Reshaping a minibinder against a DUF4476 domain-containing protein

An arginine reaches out from a strand of the target, a DUF4476 domain-containing protein from Cytophagales. It shares the site with other polar and aromatic strand residues, a few loops and a partly hydrophobic helix. All structures and effects on binding described here come from computation, and none has been measured.

Target sequence: MKTLVSILLFNSFNFLSLFGGHKITVEEATLILGESCYQTETESTNKSFGHQFKSTFTASSSSENQAKMVALYYMFESYKDETTAKKTFATFRDLNNVSNGFELLTNIGDEAFFQTDYSNFCILIARKNNELIRLKVNKLTPKTSTSELKKVAEKLLARI

Starting binder, 64 residues: MSKLLEKILKIFDKYIDFISPELKKAFEKMWNKDPKKLKKNFKELYEIYFDTNSEEYDELFGDE

The predicted pose of the binder on its target:
Amino acid sequence: MKTLVSILLFNSFNFLSLFGGHKITVEEATLILGESCYQTETESTNKSFGHQFKSTFTASSSSENQAKMVALYYMFESYKDETTAKKTFATFRDLNNVSNGFELLTNIGDEAFFQTDYSNFCILIARKNNELIRLKVNKLTPKTSTSELKKVAEKLLARI
Amino acid sequence: MSKLLEKILKIFDKYIDFISPELKKAFEKMWNKDPKKLKKNFKELYEIYFDTNSEEYDELFGDE
Repeated sequence: MKTLVSILLFNSFNFLSLFGGHKITVEEATLILGESCYQTETESTNKSFGHQFKSTFTASSSSENQAKMVALYYMFESYKDETTAKKTFATFRDLNNVSNGFELLTNIGDEAFFQTDYSNFCILIARKNNELIRLKVNKLTPKTSTSELKKVAEKLLARI
Repeated sequence: MSKLLEKILKIFDKYIDFISPELKKAFEKMWNKDPKKLKKNFKELYEIYFDTNSEEYDELFGDE
């Protein structure tokens, strides 16, 4: 006779962590940066608002003696509810909707935008339900693919 | 005014790590023209991420 505990307490983030759906892979980062890269930072943290996951991917060619490295910065946040996620997205949208490079995106999560100065950086922010992702390329190069950035974001939001 | 924005950005740099130098330049231009909208947006972010029962919150946003 098995008297196993019949109550399994799962929160949405613990479940996602088991399958890694909320993570960006080195292969995906390579598509965006257009060159080989390696994961240089990763961190998961429980916060009062919910859960935060960060990872950074640094392009292998970043050994130039410059002040900036070429990297993809990724942040995932899971909030306590959808209202909080919507408010957070709206605030980031309003903070970024100040330049000519701002663009609302369709087919990426529930709502998304892209913003770039065309020469130095780009950022993509997207929300699905109570979850929000942010992707930033800190230095654009001739190899950077914003179309791959949008494709990776679309697939990521489909699997989380 | 510029001093207040610098304090706000420093808090969010530590926490969010998504404010590039280019975006900081844009925020500085916005703040110089009219700080009200940008200050409101940062106040809303602060309220999402931090405890508002604090001297820091009152110092940054208490003059509304």

At the start, the binder's first helix and the following loop lie against the target's strands, including that arginine, R134. Its second helix touches target F121, L95 and V98, and its third follows the target helix from K87 to L95. Each round alters the running best and is compared with it; changes always name binder residues.

Round 1 makes I16L, and predicted affinity increases. The isoleucine rests against target M75 and F92, whereas the leucine's main contact is a backbone hydrogen bond to target R134. Binder F18 also gains target L95. Moving the side-chain branch away from the backbone may let this end of the first helix settle differently. I16L is carried forward.

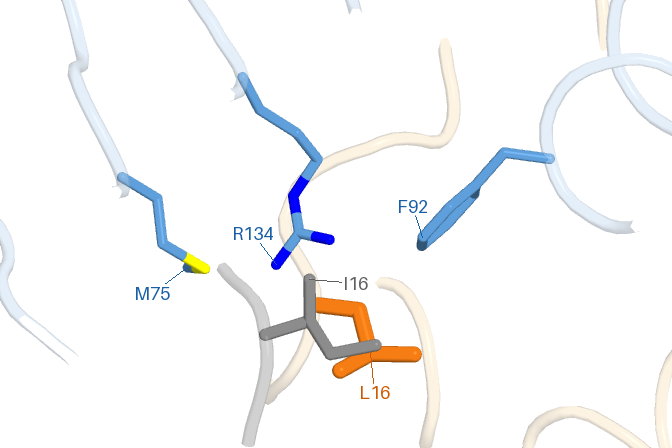
I16L near target M75, F92 and R134, with the old side chain gray, the new one orange and target residues blue. Here and below, any dashes link polar atoms that lie close in one sampled model; a bond that most other predictions lack is treated as absent in the text.

Round 2 combines Y15V+F18P+L23Q, and the modelled interaction gets stronger. Y15 only grazes the target, while V15 makes a backbone hydrogen bond to target K54. Position 18 trades target F92 and L95 for Y73 and a backbone hydrogen bond to K136. Position 23 leaves target N96 and Q115 to lie against F121 and hydrogen-bond to K136. These neutral partners may make up for binder D17's lost salt bridge to that lysine, though no single change can be credited. All three stay.

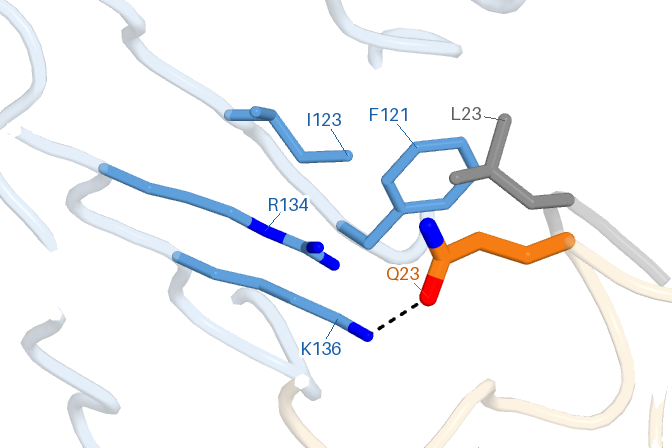
L23Q with target F121, I123, R134 and K136, the old binder laid onto the new pose.

In round 3, L45M is expected to hurt. The leucine sits against target T91 and F92; methionine keeps both and adds L95. The added reach does not explain a loss, but a flexible chain may fit here less snugly than branched leucine. L45 stays.

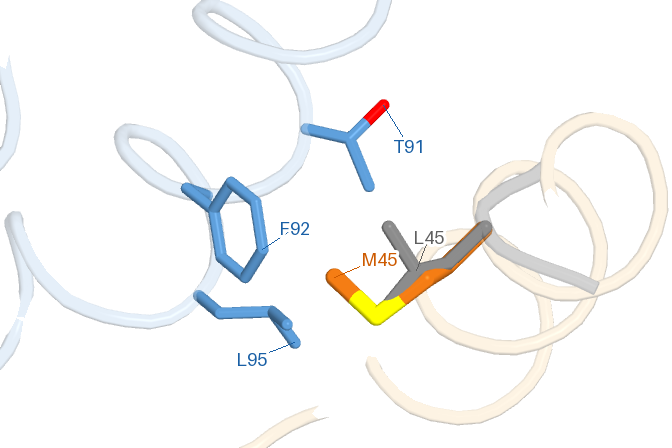
L45M beside target T91, F92 and L95.

With L16R in round 4, predicted affinity decreases sharply. In the running best, L16 touches target M75 and F92 and its backbone bonds to K54. The arginine variant cannot be placed reliably on the target, plausibly because it brings positive charge to a greasy spot near target K54 and R134. It is dropped.

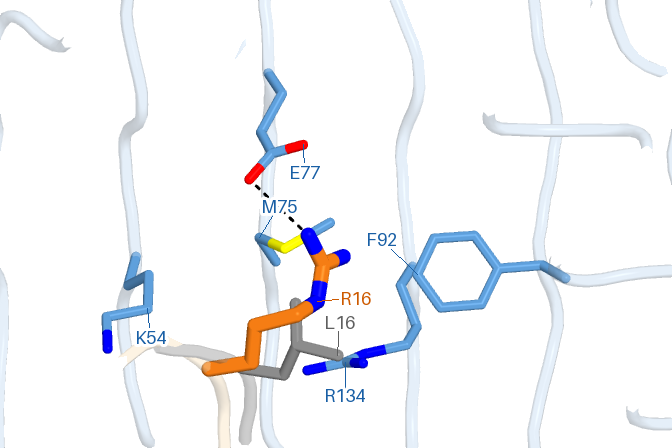
L16R among target K54, M75, E77, F92 and R134.

Round 5 tries D13K+Q23L+M30E, and the modelled interaction gets much weaker, with no dependable bound arrangement. D13 has no lasting contact to lose, but leucine cannot replace Q23's hydrogen bond to target K136, and glutamate puts a charge where M30 meets target L95 and V98. Either could contribute, and the set is discarded.

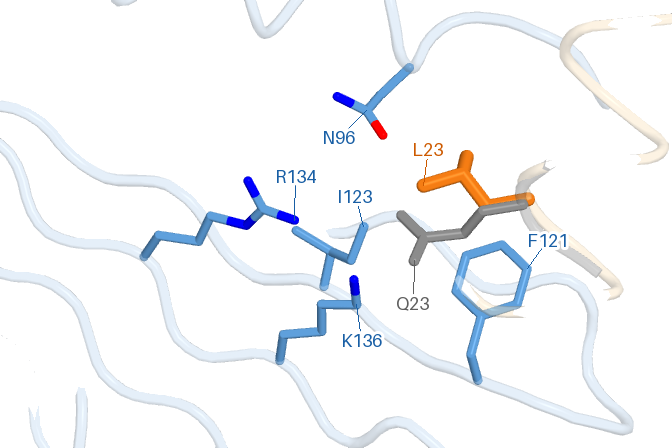
Q23L with target N96, F121, I123, R134 and K136, the variant laid onto the earlier design's pose.

Round 6 brings D17M, and predicted affinity increases. The aspartate touches target Y73 and forms a salt bridge with R134; methionine instead lies along target R134 and K136. Arginine and lysine have long hydrocarbon stems, and covering them may be worth more than an exposed charge pair. Binder S20 also gains a hydrogen bond to target K136, and binder Y49 one to target Y79. D17M joins the running best.

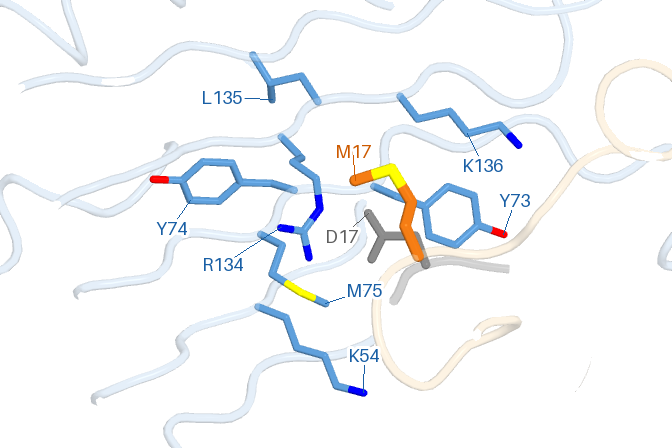
D17M with target Y73, M75, R134, K136 and their neighbours.

E44K, in round 7, leaves predicted affinity essentially unchanged. Glutamate and lysine both only brush target T91, so the reversed charge probably faces solvent. E44 is retained.

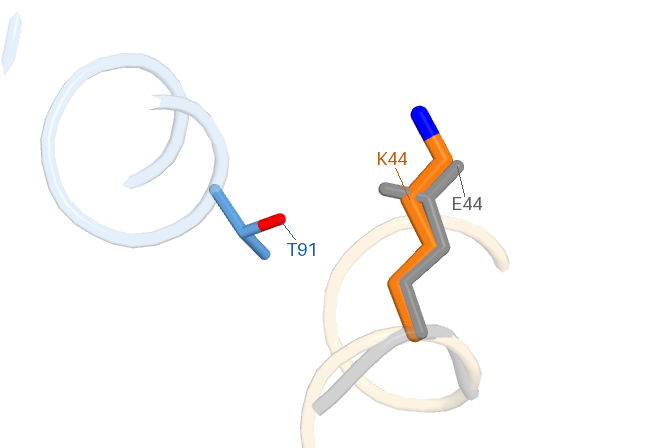
E44K near target T91.

Round 8 pairs F27Y+L45Q, which is expected to hurt badly. Tyrosine keeps the phenylalanine's contact with target L95. Glutamine keeps target T91 and F92, adds T88 and hydrogen-bonds to T91, while binder S20 loses its bond to target K136. Both changes put polar groups against a hydrophobic patch, and the cost of shedding their water may exceed the value of the new bond. Neither is kept.

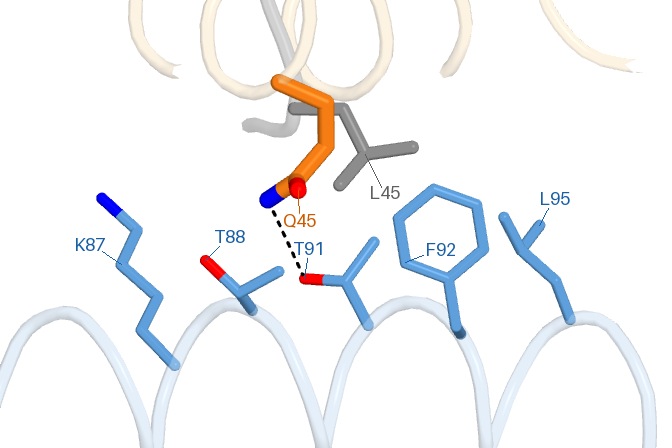
L45Q against target K87, T88, T91, F92 and L95.

After I19P in round 9, the modelled interaction gets weaker. Either residue makes only glancing contact with target K136, but the neighbouring binder P18 loses target Y73. A second consecutive proline may bend the loop away from its preferred path. I19 stays.

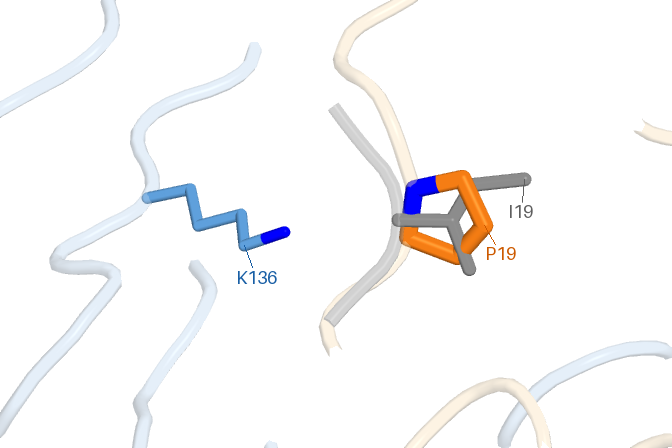
I19P near target K136.

Round 10 applies E22M+A26V+L38F, and predicted affinity decreases steeply. Beforehand, E22 lies against target N120 and F121, close to the like charge of D117, while A26 and L38 skim target S99 and L95 respectively. Removing that repulsion might seem useful, yet the variant finds no trustworthy position on the target. Added bulk at 26 or 38 could be responsible, but the effects cannot be separated. The set is dropped.

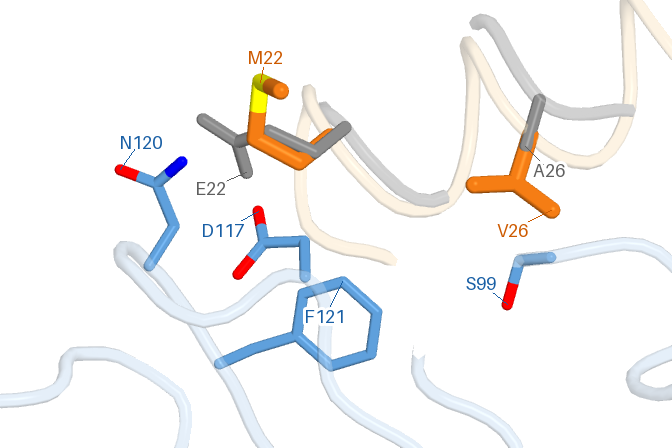
E22M and A26V with target S99, D117, N120 and F121.

In round 11, L16K makes the modelled interaction far weaker. The leucine now only lightly touches target Q52, M75, E77, F92 and R134, yet lysine leaves the placement of the whole binder uncertain. Together with the arginine result, this suggests that the pocket rejects a long, positively charged side chain, even with target E77 nearby. L16 remains.

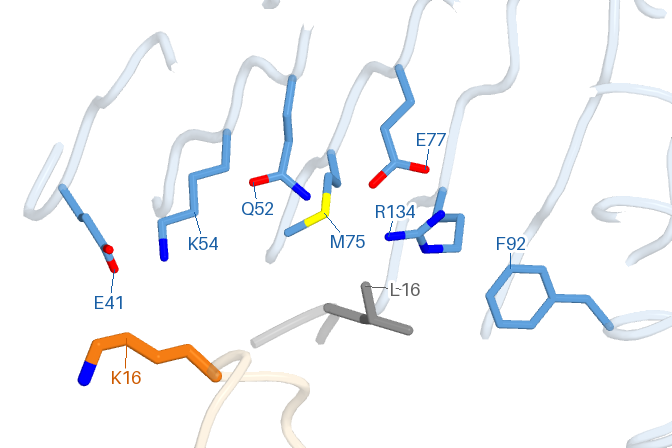
L16K with target Q52, K54, M75, E77, F92 and R134, the variant laid onto the earlier design's pose.

F27L, in round 12, is expected to hurt. The phenylalanine ring reaches target L95, whereas leucine holds no consistent contact. Binder F42 loses L95 too, and binder S20 loses its bond to target K136. The ring appears both to cover the target and to brace its neighbours, so F27 is retained.

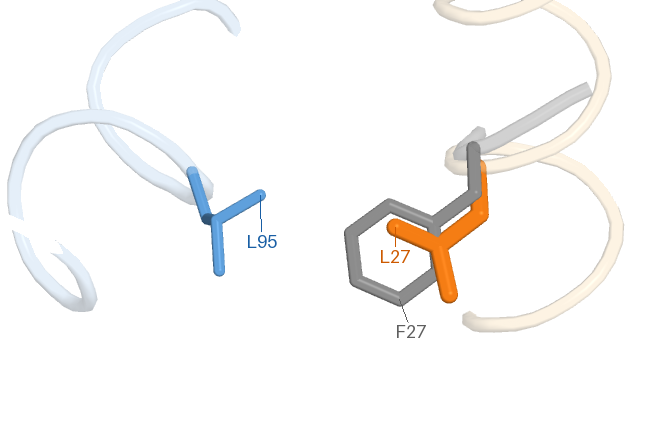
F27L beside target L95.

Round 13 tests L16I+P18M+A26R, and predicted affinity decreases greatly. I16 makes a backbone hydrogen bond to target R134, and M18 preserves the proline's contacts with target Y73 and K136. R26 hydrogen-bonds to target N96, where alanine only skimmed S99. Binder M17 slips off target K136, but the contacts hardly explain so large a loss. Undoing round 1 and loosening the loop may both contribute. None is carried forward.

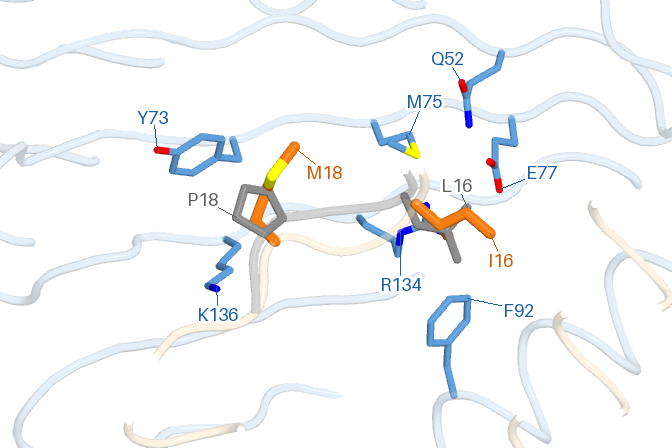
P18M and L16I with target Y73, M75, F92, R134, K136 and their neighbours.

With K39R+N41I in round 14, the modelled interaction gets stronger. Position 39 stays clear of the target as either residue. N41 touches target L95, and isoleucine extends this to D94, offering a nonpolar surface that should suit the leucine. Elsewhere, binder L16 regains target F92, and the backbones of binder V15 and M17 bond to target R134 and K136 respectively. N41I is the likelier cause, although it is not tested alone. Both changes enter the running best.

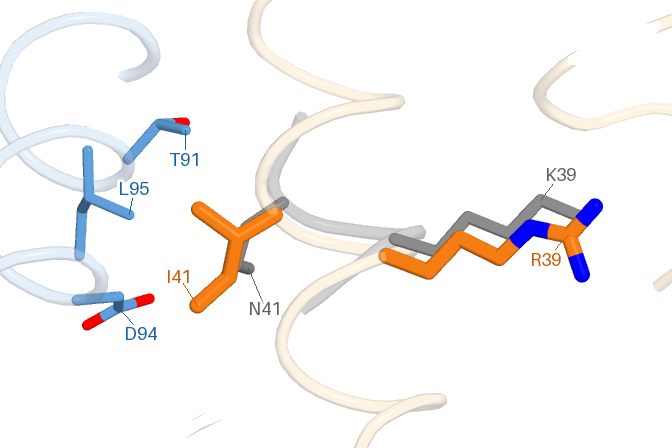
N41I and K39R with target T91, D94 and L95.

Round 15 makes S2D, and predicted affinity holds about level. Neither serine nor aspartate engages the target from this spot near the binder's N-terminus. S2 is left as it is.

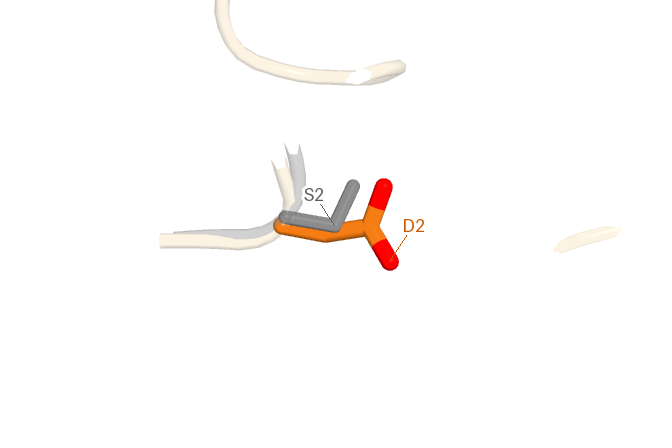
S2D, with no target residue close enough to be drawn.

For L38A in round 16, the modelled interaction gets weaker. Leucine just reaches target L95 and alanine does not, while binder M17 loses its backbone bond to target K136. So faint a direct contact suggests that L38 matters more as support for the binder's helices. It stays.

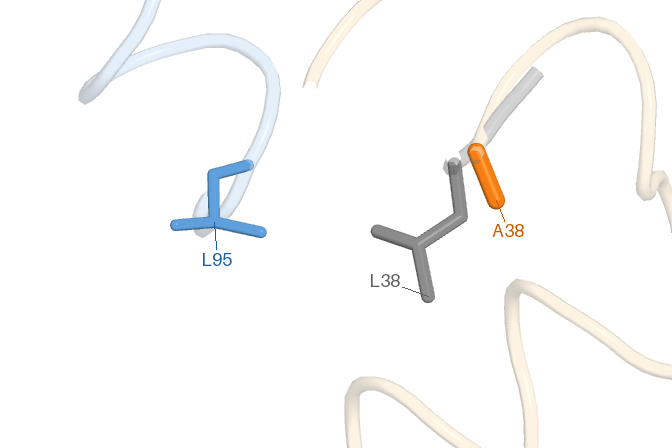
L38A near target L95.

Round 17 combines K14Y+L16F+I48P, which is expected to hurt severely. Position 14 remains peripheral, moving from target M75 toward K54. F16 adds target M75 and R134 to the leucine's contact with F92. P48 gives up target T88 for target F49 and a backbone bond to S48. Binder V15 and M17 lose their backbone bonds to the target strand. The larger ring may displace the loop, or proline may distort the third helix. The set is rejected.

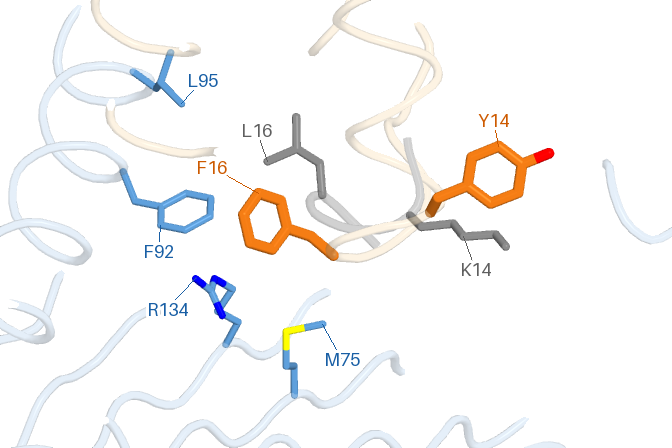
L16F and K14Y with target M75, F92, L95 and R134.

Y49I, in round 18, brings a large decrease in predicted affinity. The binder's tyrosine nestles against target F49, E77, T88 and F92, and hydrogen-bonds to E77 and Y79. Isoleucine retains only F92, the binder shifts, and its M17 leaves target Y73 and M75. A ring tipped with a hydroxyl seems well matched to this partly polar pocket, and Y49 is kept.

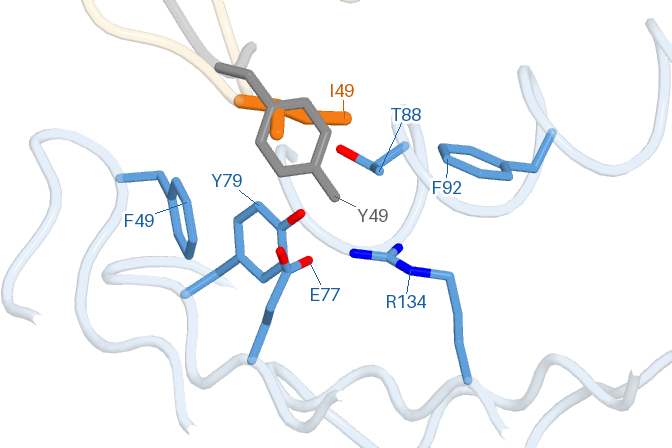
Y49I among target F49, E77, Y79, T88, F92 and R134.

Round 19 tries V15W, and the modelled interaction gets much weaker. The valine's backbone bonds to target R134, whereas tryptophan loses that bond and only grazes target K47, Q52 and M75. Binder M17 also loses target M75 and its backbone bond to K136. The bulky ring probably keeps this segment from approaching the strand closely. V15 stays.

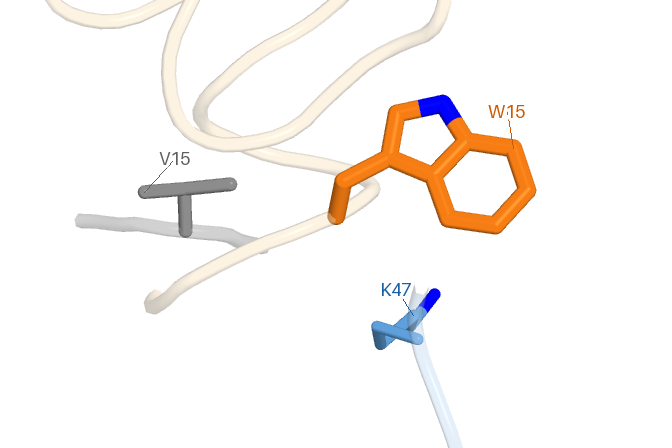
V15W near target K47, the old binder laid onto the new pose.

The overall best is the round 14 design, carrying Y15V+I16L+D17M+F18P+L23Q+K39R+N41I. Its predicted affinity is far higher than that of the start, and its interface is modelled with confidence.

Final binder: MSKLLEKILKIFDKVLMPISPEQKKAFEKMWNKDPKKLRKIFKELYEIYFDTNSEEYDELFGDE

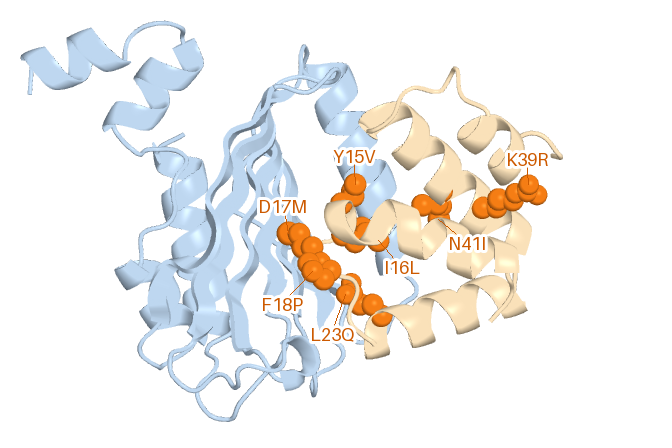
The whole final complex, target pale blue and binder pale orange, with side chains that differ from the start as orange spheres.

On the target's strands, the predictions favor close backbone contact and neutral side chains. Binder V15 offers its backbone to target R134, while M17, P18, S20 and Q23 supply hydrogen bonds to target K136. Position 15 appears to suit a compact residue, position 16 a leucine against target F92, and position 17 a methionine that covers target Y73, M75 and the stems of R134 and K136. The support for V15, P18 and Q23 comes partly or wholly from grouped changes.

Along the target's helix, they favor hydrophobic cover: binder F27, I41 and F42 around target L95, M30 on V98, L45 on T91 and F92, and I48 on T88, with L38 as likely support. Binder position 49 calls for tyrosine, whose hydroxyl can reach target E77 and Y79. They argue against positive charge at 16, tryptophan at 15, proline at 19, methionine at 45, smaller side chains at 27 or 38 and, less certainly, polar groups against the hydrophobic patch. The charge changes tried at binder positions 2 and 44 make little predicted difference.